Designing an antibody Fv against a Streptomyces PCP

The site on the Streptomyces protein PCP posed a mixed chemical problem. Leucine-rich helical surfaces lay beside acidic side chains and glycine-containing loops with exposed backbone, so a binder had to cover hydrocarbon while satisfying the polar groups it buried.

Target sequence: MDTSTSTGDQELRAQVRDAVAQLLGTAPGEIPDDANLILLGLGSLEVMRLSSRWRRGGFPVDFDSLLSDPTVTGFSRALAEAKARSETTGGAA

Starting Fv: VH: EVQLVQSGAEVKKPGESLRISCKGSGYDFNYHFIEWVRQMPGKGLEWMGDINIRSGYTTYSPSFQGHVTISADKSISTAYLQWSSLKASDTAMYYCARGMKELRRIFAYWGQGTLVTVSS VL: DIVMTQTPLSLPVTPGEPASISCKSSQSLYFKYVNVNFVTWYLQKPGQSPQLLIYWASKRFSGVPDRFSGSGSGTDFTLKISRVEAEDVGVYYCQNILTPPFTFGQGTKLEIK

Co-folded model of the target and the binder:
Amino acid sequence: MDTSTSTGDQELRAQVRDAVAQLLGTAPGEIPDDANLILLGLGSLEVMRLSSRWRRGGFPVDFDSLLSDPTVTGFSRALAEAKARSETTGGAA
Amino acid sequence: EVQLVQSGAEVKKPGESLRISCKGSGYDFNYHFIEWVRQMPGKGLEWMGDINIRSGYTTYSPSFQGHVTISADKSISTAYLQWSSLKASDTAMYYCARGMKELRRIFAYWGQGTLVTVSS
Amino acid sequence: DIVMTQTPLSLPVTPGEPASISCKSSQSLYFKYVNVNFVTWYLQKPGQSPQLLIYWASKRFSGVPDRFSGSGSGTDFTLKISRVEAEDVGVYYCQNILTPPFTFGQGTKLEIK
């Protein structure tokens, strides 16, 4: 299996970190990629807002998938997987 | 050392406006929330609301929505709680608080309180 | 709004004896995705600002003596003091930190009798 991290994955992770840092009111570099964001204070309303924003941006994630691994890494993976599914299912851009 | 220093006691009349302050030091003020908590004389603690200093976004308890305004001035590391028209029932001690580092909802740091007395 | 109900409201204790304070929430404070109960406990000593004791129902804040412990899950939470000391007098509050408004209980006044 190809385990290499793409440039797109790194860019998604940076975008996720920036978004969650803004909601948590903290500096982007102060959030470790594997820190549990719910324990840091990211509430259900904030996750719902992120989900809605990302869906409008072409990432059809759902609320429960984000909460199953609520980390920068987990959110990034959920976004990447949601985009890949939407591109392979319909051939849509 | 993290410190929250609040403005001094106030004696006001009903209908007057008031803004009290909470100045943070010993940390990067812009990257934390400031919480406001009311304690009426002889009563318990009541969460009023907070502000995300970085974004300016505010959240209010329904009991206080529309009755107070929470704001901040990042340039002087200060958060504010204000009333446009005080009532006698606003007589209370008001605390500001900040969360634990990396655990923002766990209020580890508290200001000394500002006593507001509103009487006719 | 989540209502936090403390019992007793007044708790006279003989020095050296244990004390126990109950806090019940109107809704579960357990969040399954992180397996945490979002309850915090504070002590307000006479004339002072509140101080943090316990968070996540059972985690002791730095510097808090180990005679303080927290337990419970879902809607029922308890703060225990294994041996009360004179410096423990004051009002104890539990707080919902799961969802706003982040409501407090009414307080339990602990006194030395």

All structures and binding outcomes were computational estimates, and none was measured. Residues are numbered sequentially along each chain; antibody residues carry VH or VL, and unprefixed residues belong to the target. Each variant was compared with the parent sequence, the best design up to that point, and its edits were discarded unless stated otherwise.

VH L103R, in CDR-H3, was predicted to stabilize the complex greatly and entered the parent sequence. Like the leucine, the arginine only grazed L39 and L40. However, VH E102 now packed against L40, and VH R104 formed a backbone-to-backbone hydrogen bond with it, suggesting that the gain came from a better-seated loop.

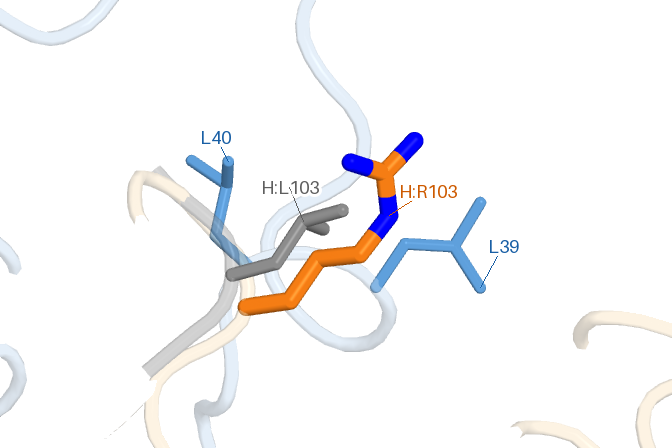
VH L103R beside target L39 and L40, with the old side chain gray, the new one orange and target residues blue. Dashes in these pictures mark polar contacts in a single prediction; a bond that most other predictions lack is treated as absent in the text.

VH Y31H in CDR-H1 and VH R54Y in CDR-H2 together underperformed in silico. The histidine kept the packing on T26 and A27 and added G25. The arginine had hydrogen-bonded to the backbone of A21 and T26, whereas its replacement only rested against Q22. Either edit could have been responsible.

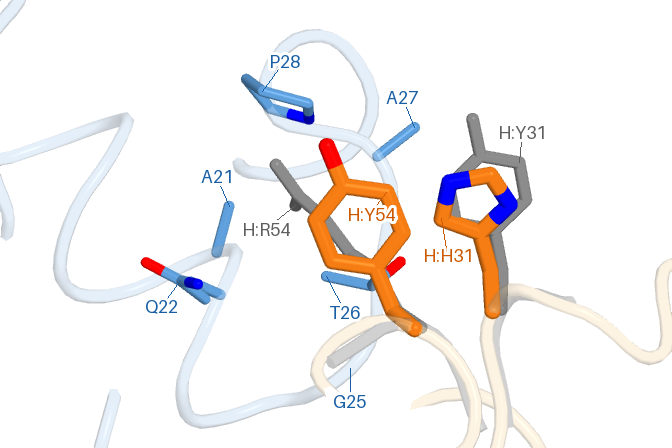
VH R54Y and VH Y31H near target A21, Q22 and G25 through P28.

Computed binding held roughly steady with VH R103S and VH R105Y. The serine gained a hydrogen bond to the L39 backbone, while the tyrosine gave up close packing on G41. Elsewhere, VH R104 bonded to the L23 backbone and VH E102 left L40, so gains and losses may have cancelled.

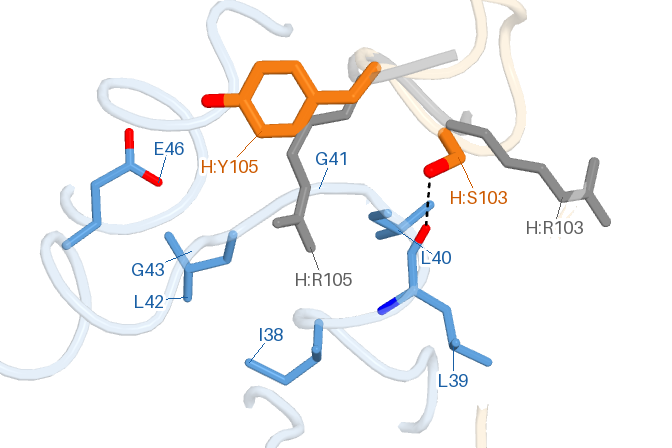
VH R105Y and VH R103S with target I38 through G43 and E46.

VH S55H made the Fv less likely to bind, by the model. The histidine packed against Q22, which the serine had scarcely reached, but neighboring VH R54 lost its hydrogen bond to A21 and its packing on A21 and Q22. The new contact apparently did not repay that disturbance.

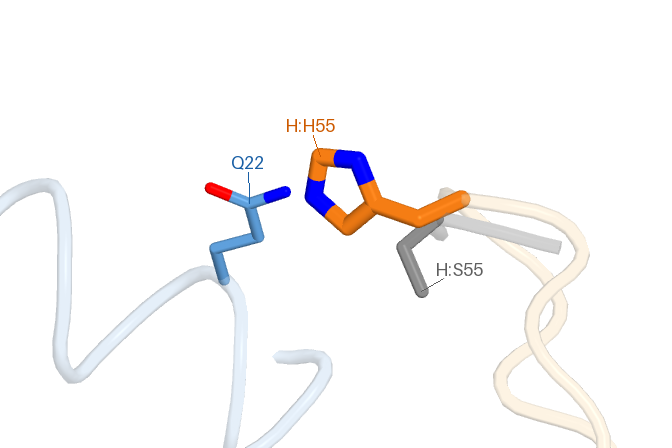
VH S55H next to target Q22.

Pairing VH Y31N with VL Y33E, in CDR-L1, was predicted to destabilize the complex. The asparagine hydrogen-bonded to E30 and the A27 backbone, but VH D28 came close to the like-charged E30. The glutamate stayed against L67 while losing the tyrosine's hydrogen bond to D64. Repulsion between acids may have contributed on both chains.

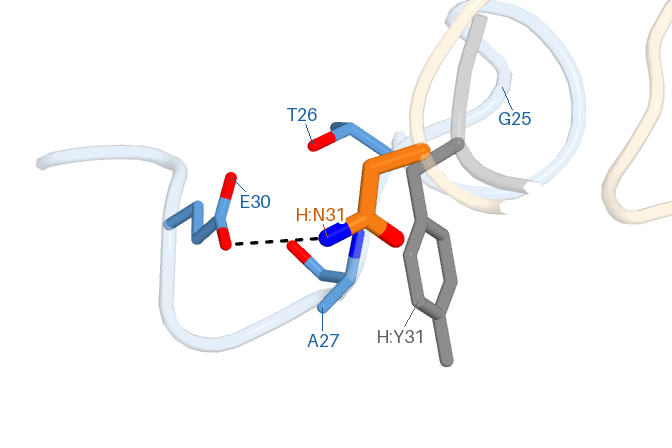
VH Y31N with target G25, T26, A27 and E30.

With VH Y31H alone, computed binding went down. Both rings packed against T26 and A27, so the contacts did not explain the drop. The result did show that the earlier loss with VH R54Y could not be assigned to that edit.

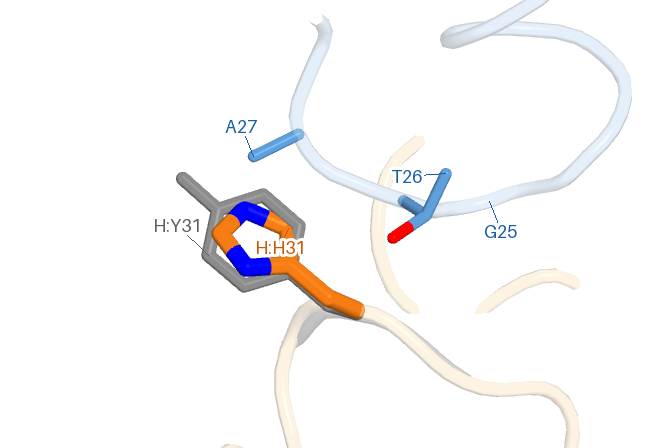
VH Y31H beside target G25, T26 and A27.

The variant combining VH E102D and VL Y33K underperformed the parent sequence in silico. The shorter acid left L40 and lay near E30, a probable repulsion, and VH R104 lost its backbone bond to L40. The lysine kept neither the tyrosine's hydrogen bond to D64 nor its close fit against L67.

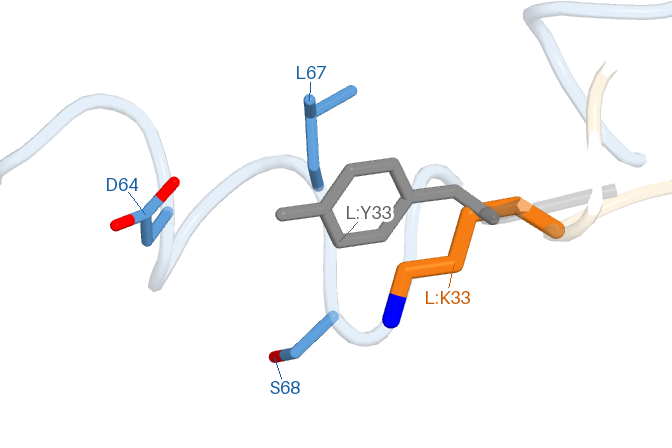
VL Y33K near target D64, L67 and S68.

VH Y31R with VH R103Y sent computed binding sharply down. The new arginine traded packing on T26 for a salt bridge to E30, and the new tyrosine lay against L39, L40 and G41. Yet VH E102 and VH R104 lost the L40 contacts that had arrived with VH L103R, which may have outweighed these additions.

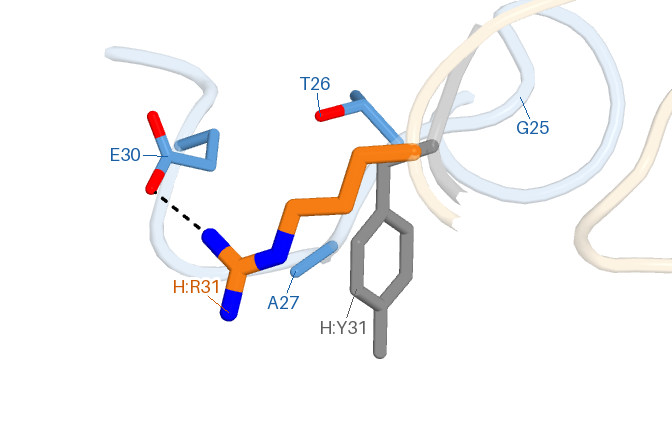
VH Y31R with target G25, T26, A27 and E30.

VH R105T and VL Y33K left the predicted stability about the same. The threonine only brushed L39, where the arginine had packed on G41, and the lysine sat against L24 and G41 instead of D64 and L67. Because the Fv adopted a different pose, the tie said little about either edit in the original arrangement.

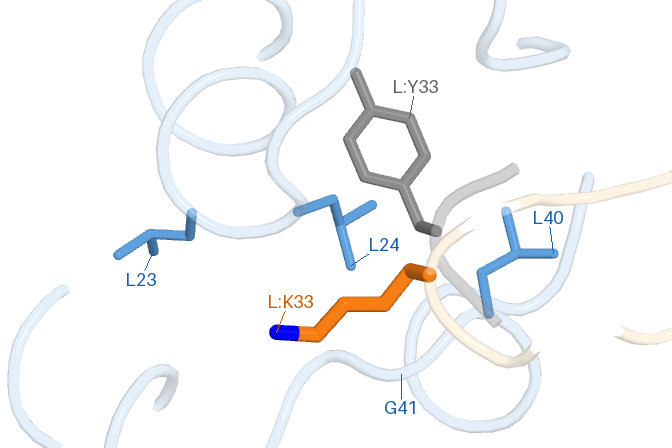
VL Y33K among target L23, L24, L40 and G41, with the old binder laid onto the new pose.

The single edit VH Y31V was predicted to destabilize the complex. Valine retained T26 but no longer reached A27, and VH R54 lost its packing on Q22. The short, branched side chain probably covered too little of this target loop.

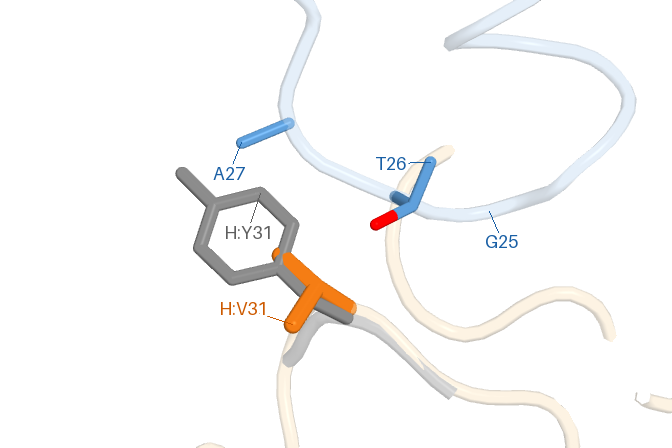
VH Y31V against target G25, T26 and A27.

With VH N52G and VH R104K, the Fv was far less likely to bind, by the model. The asparagine had hydrogen-bonded to the backbone of Q22 and L23, and the arginine to that of L40 and G41 while forming a salt bridge with E46. Glycine has no side chain and lysine offers fewer hydrogen bonds than arginine, so two anchors may have weakened together, but no reliable pose emerged to confirm this.

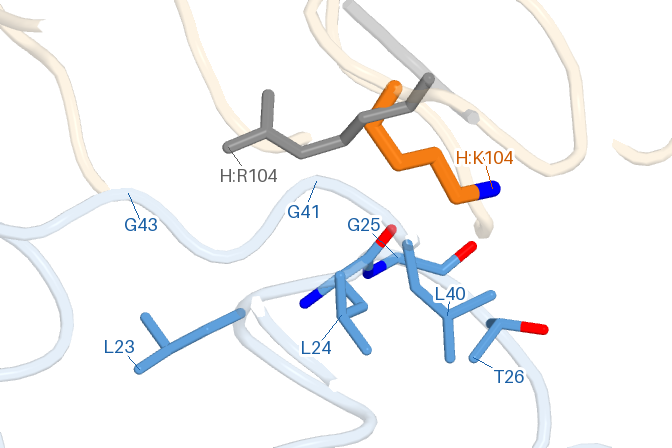
VH R104K with target L23 through T26, L40, G41 and G43.

VH Y31H combined with VH F33K strongly outperformed the parent sequence in silico, and both edits were carried forward. Where phenylalanine had packed on L24, lysine hydrogen-bonded to the L23 backbone and lay against G25. The histidine made a backbone hydrogen bond with T26 and packed on A27 and E30, while VH K101 gained a salt bridge to E30. Since VH Y31H alone had been unfavorable, the lysine probably drove the gain, by itself or with the histidine. Its ammonium group would suit the free carbonyls at the end of a helix.

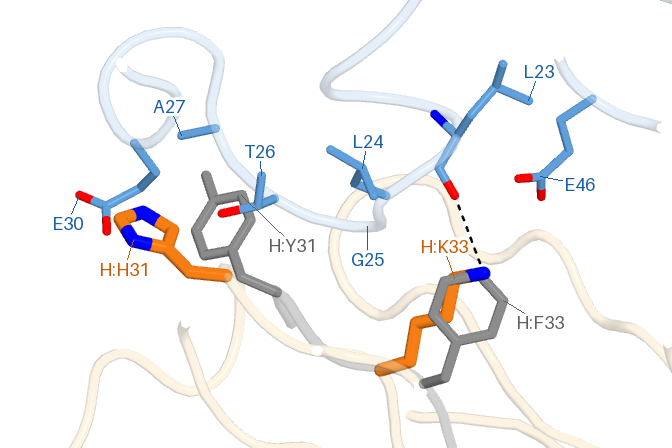
VH Y31H and VH F33K with target L23 through A27, E30 and E46.

The CDR-L1 edits VL F31H and VL F38V were predicted to destabilize the complex severely. VL F31 had covered I38, S44 and L67, whereas VL F38 had only skirted I38. The variant could not be placed with confidence. A polar ring may have suited this largely hydrophobic patch poorly, or the valine may have given the loop less support.

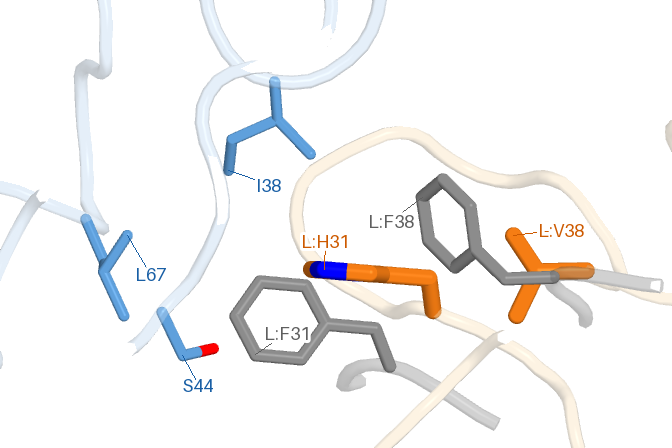
VL F31H and VL F38V near target I38, S44 and L67.

Computed binding went up with VH S55Y and VH Y57E, which both joined the parent sequence. Unlike the small serine, the tyrosine spanned A21, Q22 and G25 and hydrogen-bonded to the T26 backbone. The glutamate replaced a ring with no persistent contact, packing against Q22 and hydrogen-bonding to it. Together they seemed to reclaim surface that VH R54 had vacated after the CDR-H1 edits.

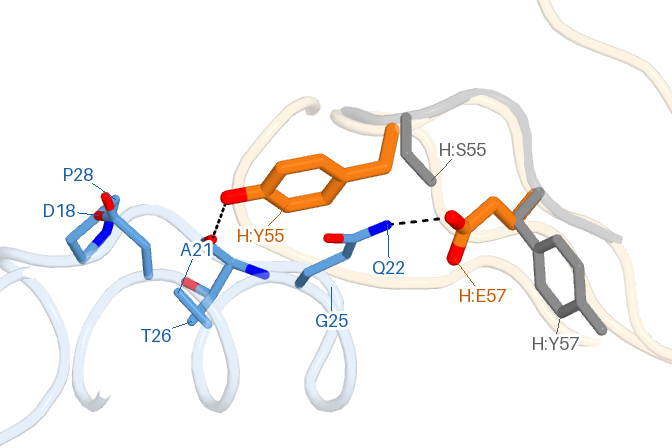
VH S55Y and VH Y57E around target A21, Q22, G25 and T26.

VH E57S with VH R103W underperformed in silico. The serine lost the glutamate's hold on Q22, while the tryptophan packed more closely on L39 and L40 than arginine had. The salt bridge from VH K101 to E30 also disappeared, so added hydrophobic contact apparently failed to offset the polar losses.

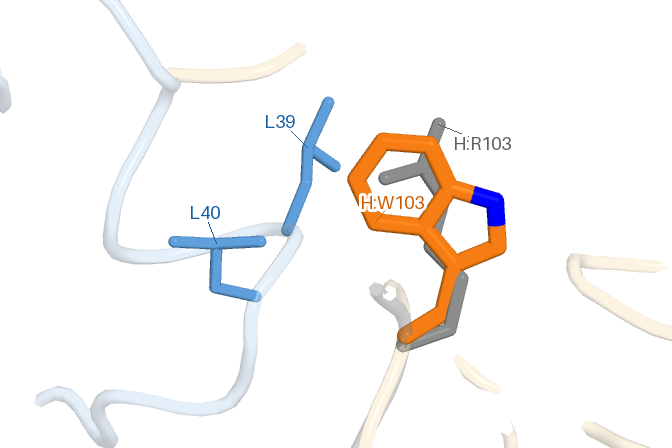
VH R103W beside target L39 and L40.

VH H31L and VL Y33F left the Fv about as likely to bind, by the model. Leucine reproduced the histidine's contacts with T26, A27 and E30, including the backbone hydrogen bond. Phenylalanine kept L67, lost F63 and, lacking a hydroxyl, simply packed against D64. The hydrogen bond to D64 thus appeared dispensable in this setting.

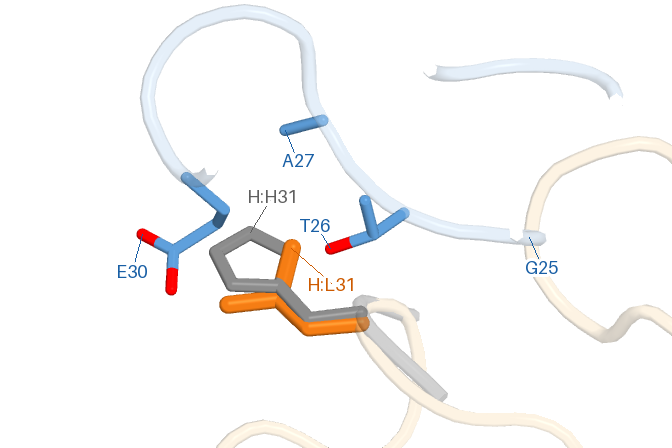
VH H31L with target G25, T26, A27 and E30.

The best design overall carried VH Y31H, VH F33K, VH S55Y, VH Y57E and VH L103R with an unchanged VL, and it far outperformed the starting Fv in silico.

Final Fv: VH: EVQLVQSGAEVKKPGESLRISCKGSGYDFNHHKIEWVRQMPGKGLEWMGDINIRYGETTYSPSFQGHVTISADKSISTAYLQWSSLKASDTAMYYCARGMKERRRIFAYWGQGTLVTVSS VL: DIVMTQTPLSLPVTPGEPASISCKSSQSLYFKYVNVNFVTWYLQKPGQSPQLLIYWASKRFSGVPDRFSGSGSGTDFTLKISRVEAEDVGVYYCQNILTPPFTFGQGTKLEIK

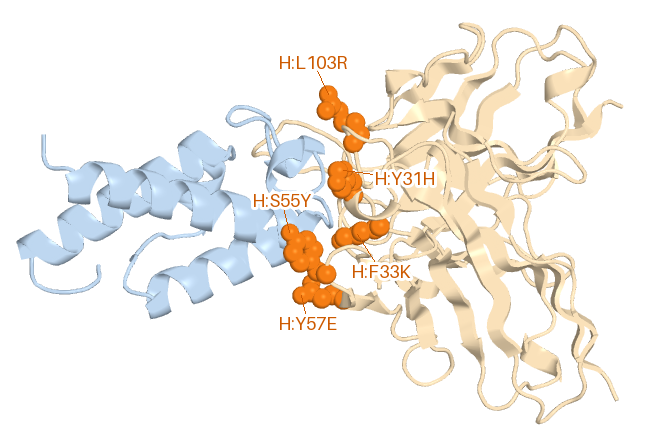
The whole final complex, with the target pale blue, the binder pale orange and side chains that differ from the start as orange spheres.

Taken together, the predictions favored a binder that offered hydrogen bonds to the target's exposed backbone. VH H32, VH K33, VH N52 and VH Y55 served the stretch from Q22 to T26, while VH R104 and VH R105 served that from I38 to G41. Around these, the preferred design placed a hydrogen-bonding glutamate at VH 57 for Q22 and a cation at VH 101 for E30. VL supplied the hydrophobic cover, with aromatic rings at VL 31 and VL 33 against L67, and VL V34 and VL W56 against L39. Arginine was favored over leucine at VH 103 despite little direct contact, and the preference at VH 31 appeared to depend on its neighbors.

The predictions disfavored histidine at VH 55 and valine at VH 31. Less certainly, because the edits came in pairs, they argued against acids near E30 or D64, large aromatics at VH 103, a polar ring at VL 31, and replacing VH N52 and VH R104. New contacts were a poor guide unless weighed against those lost elsewhere.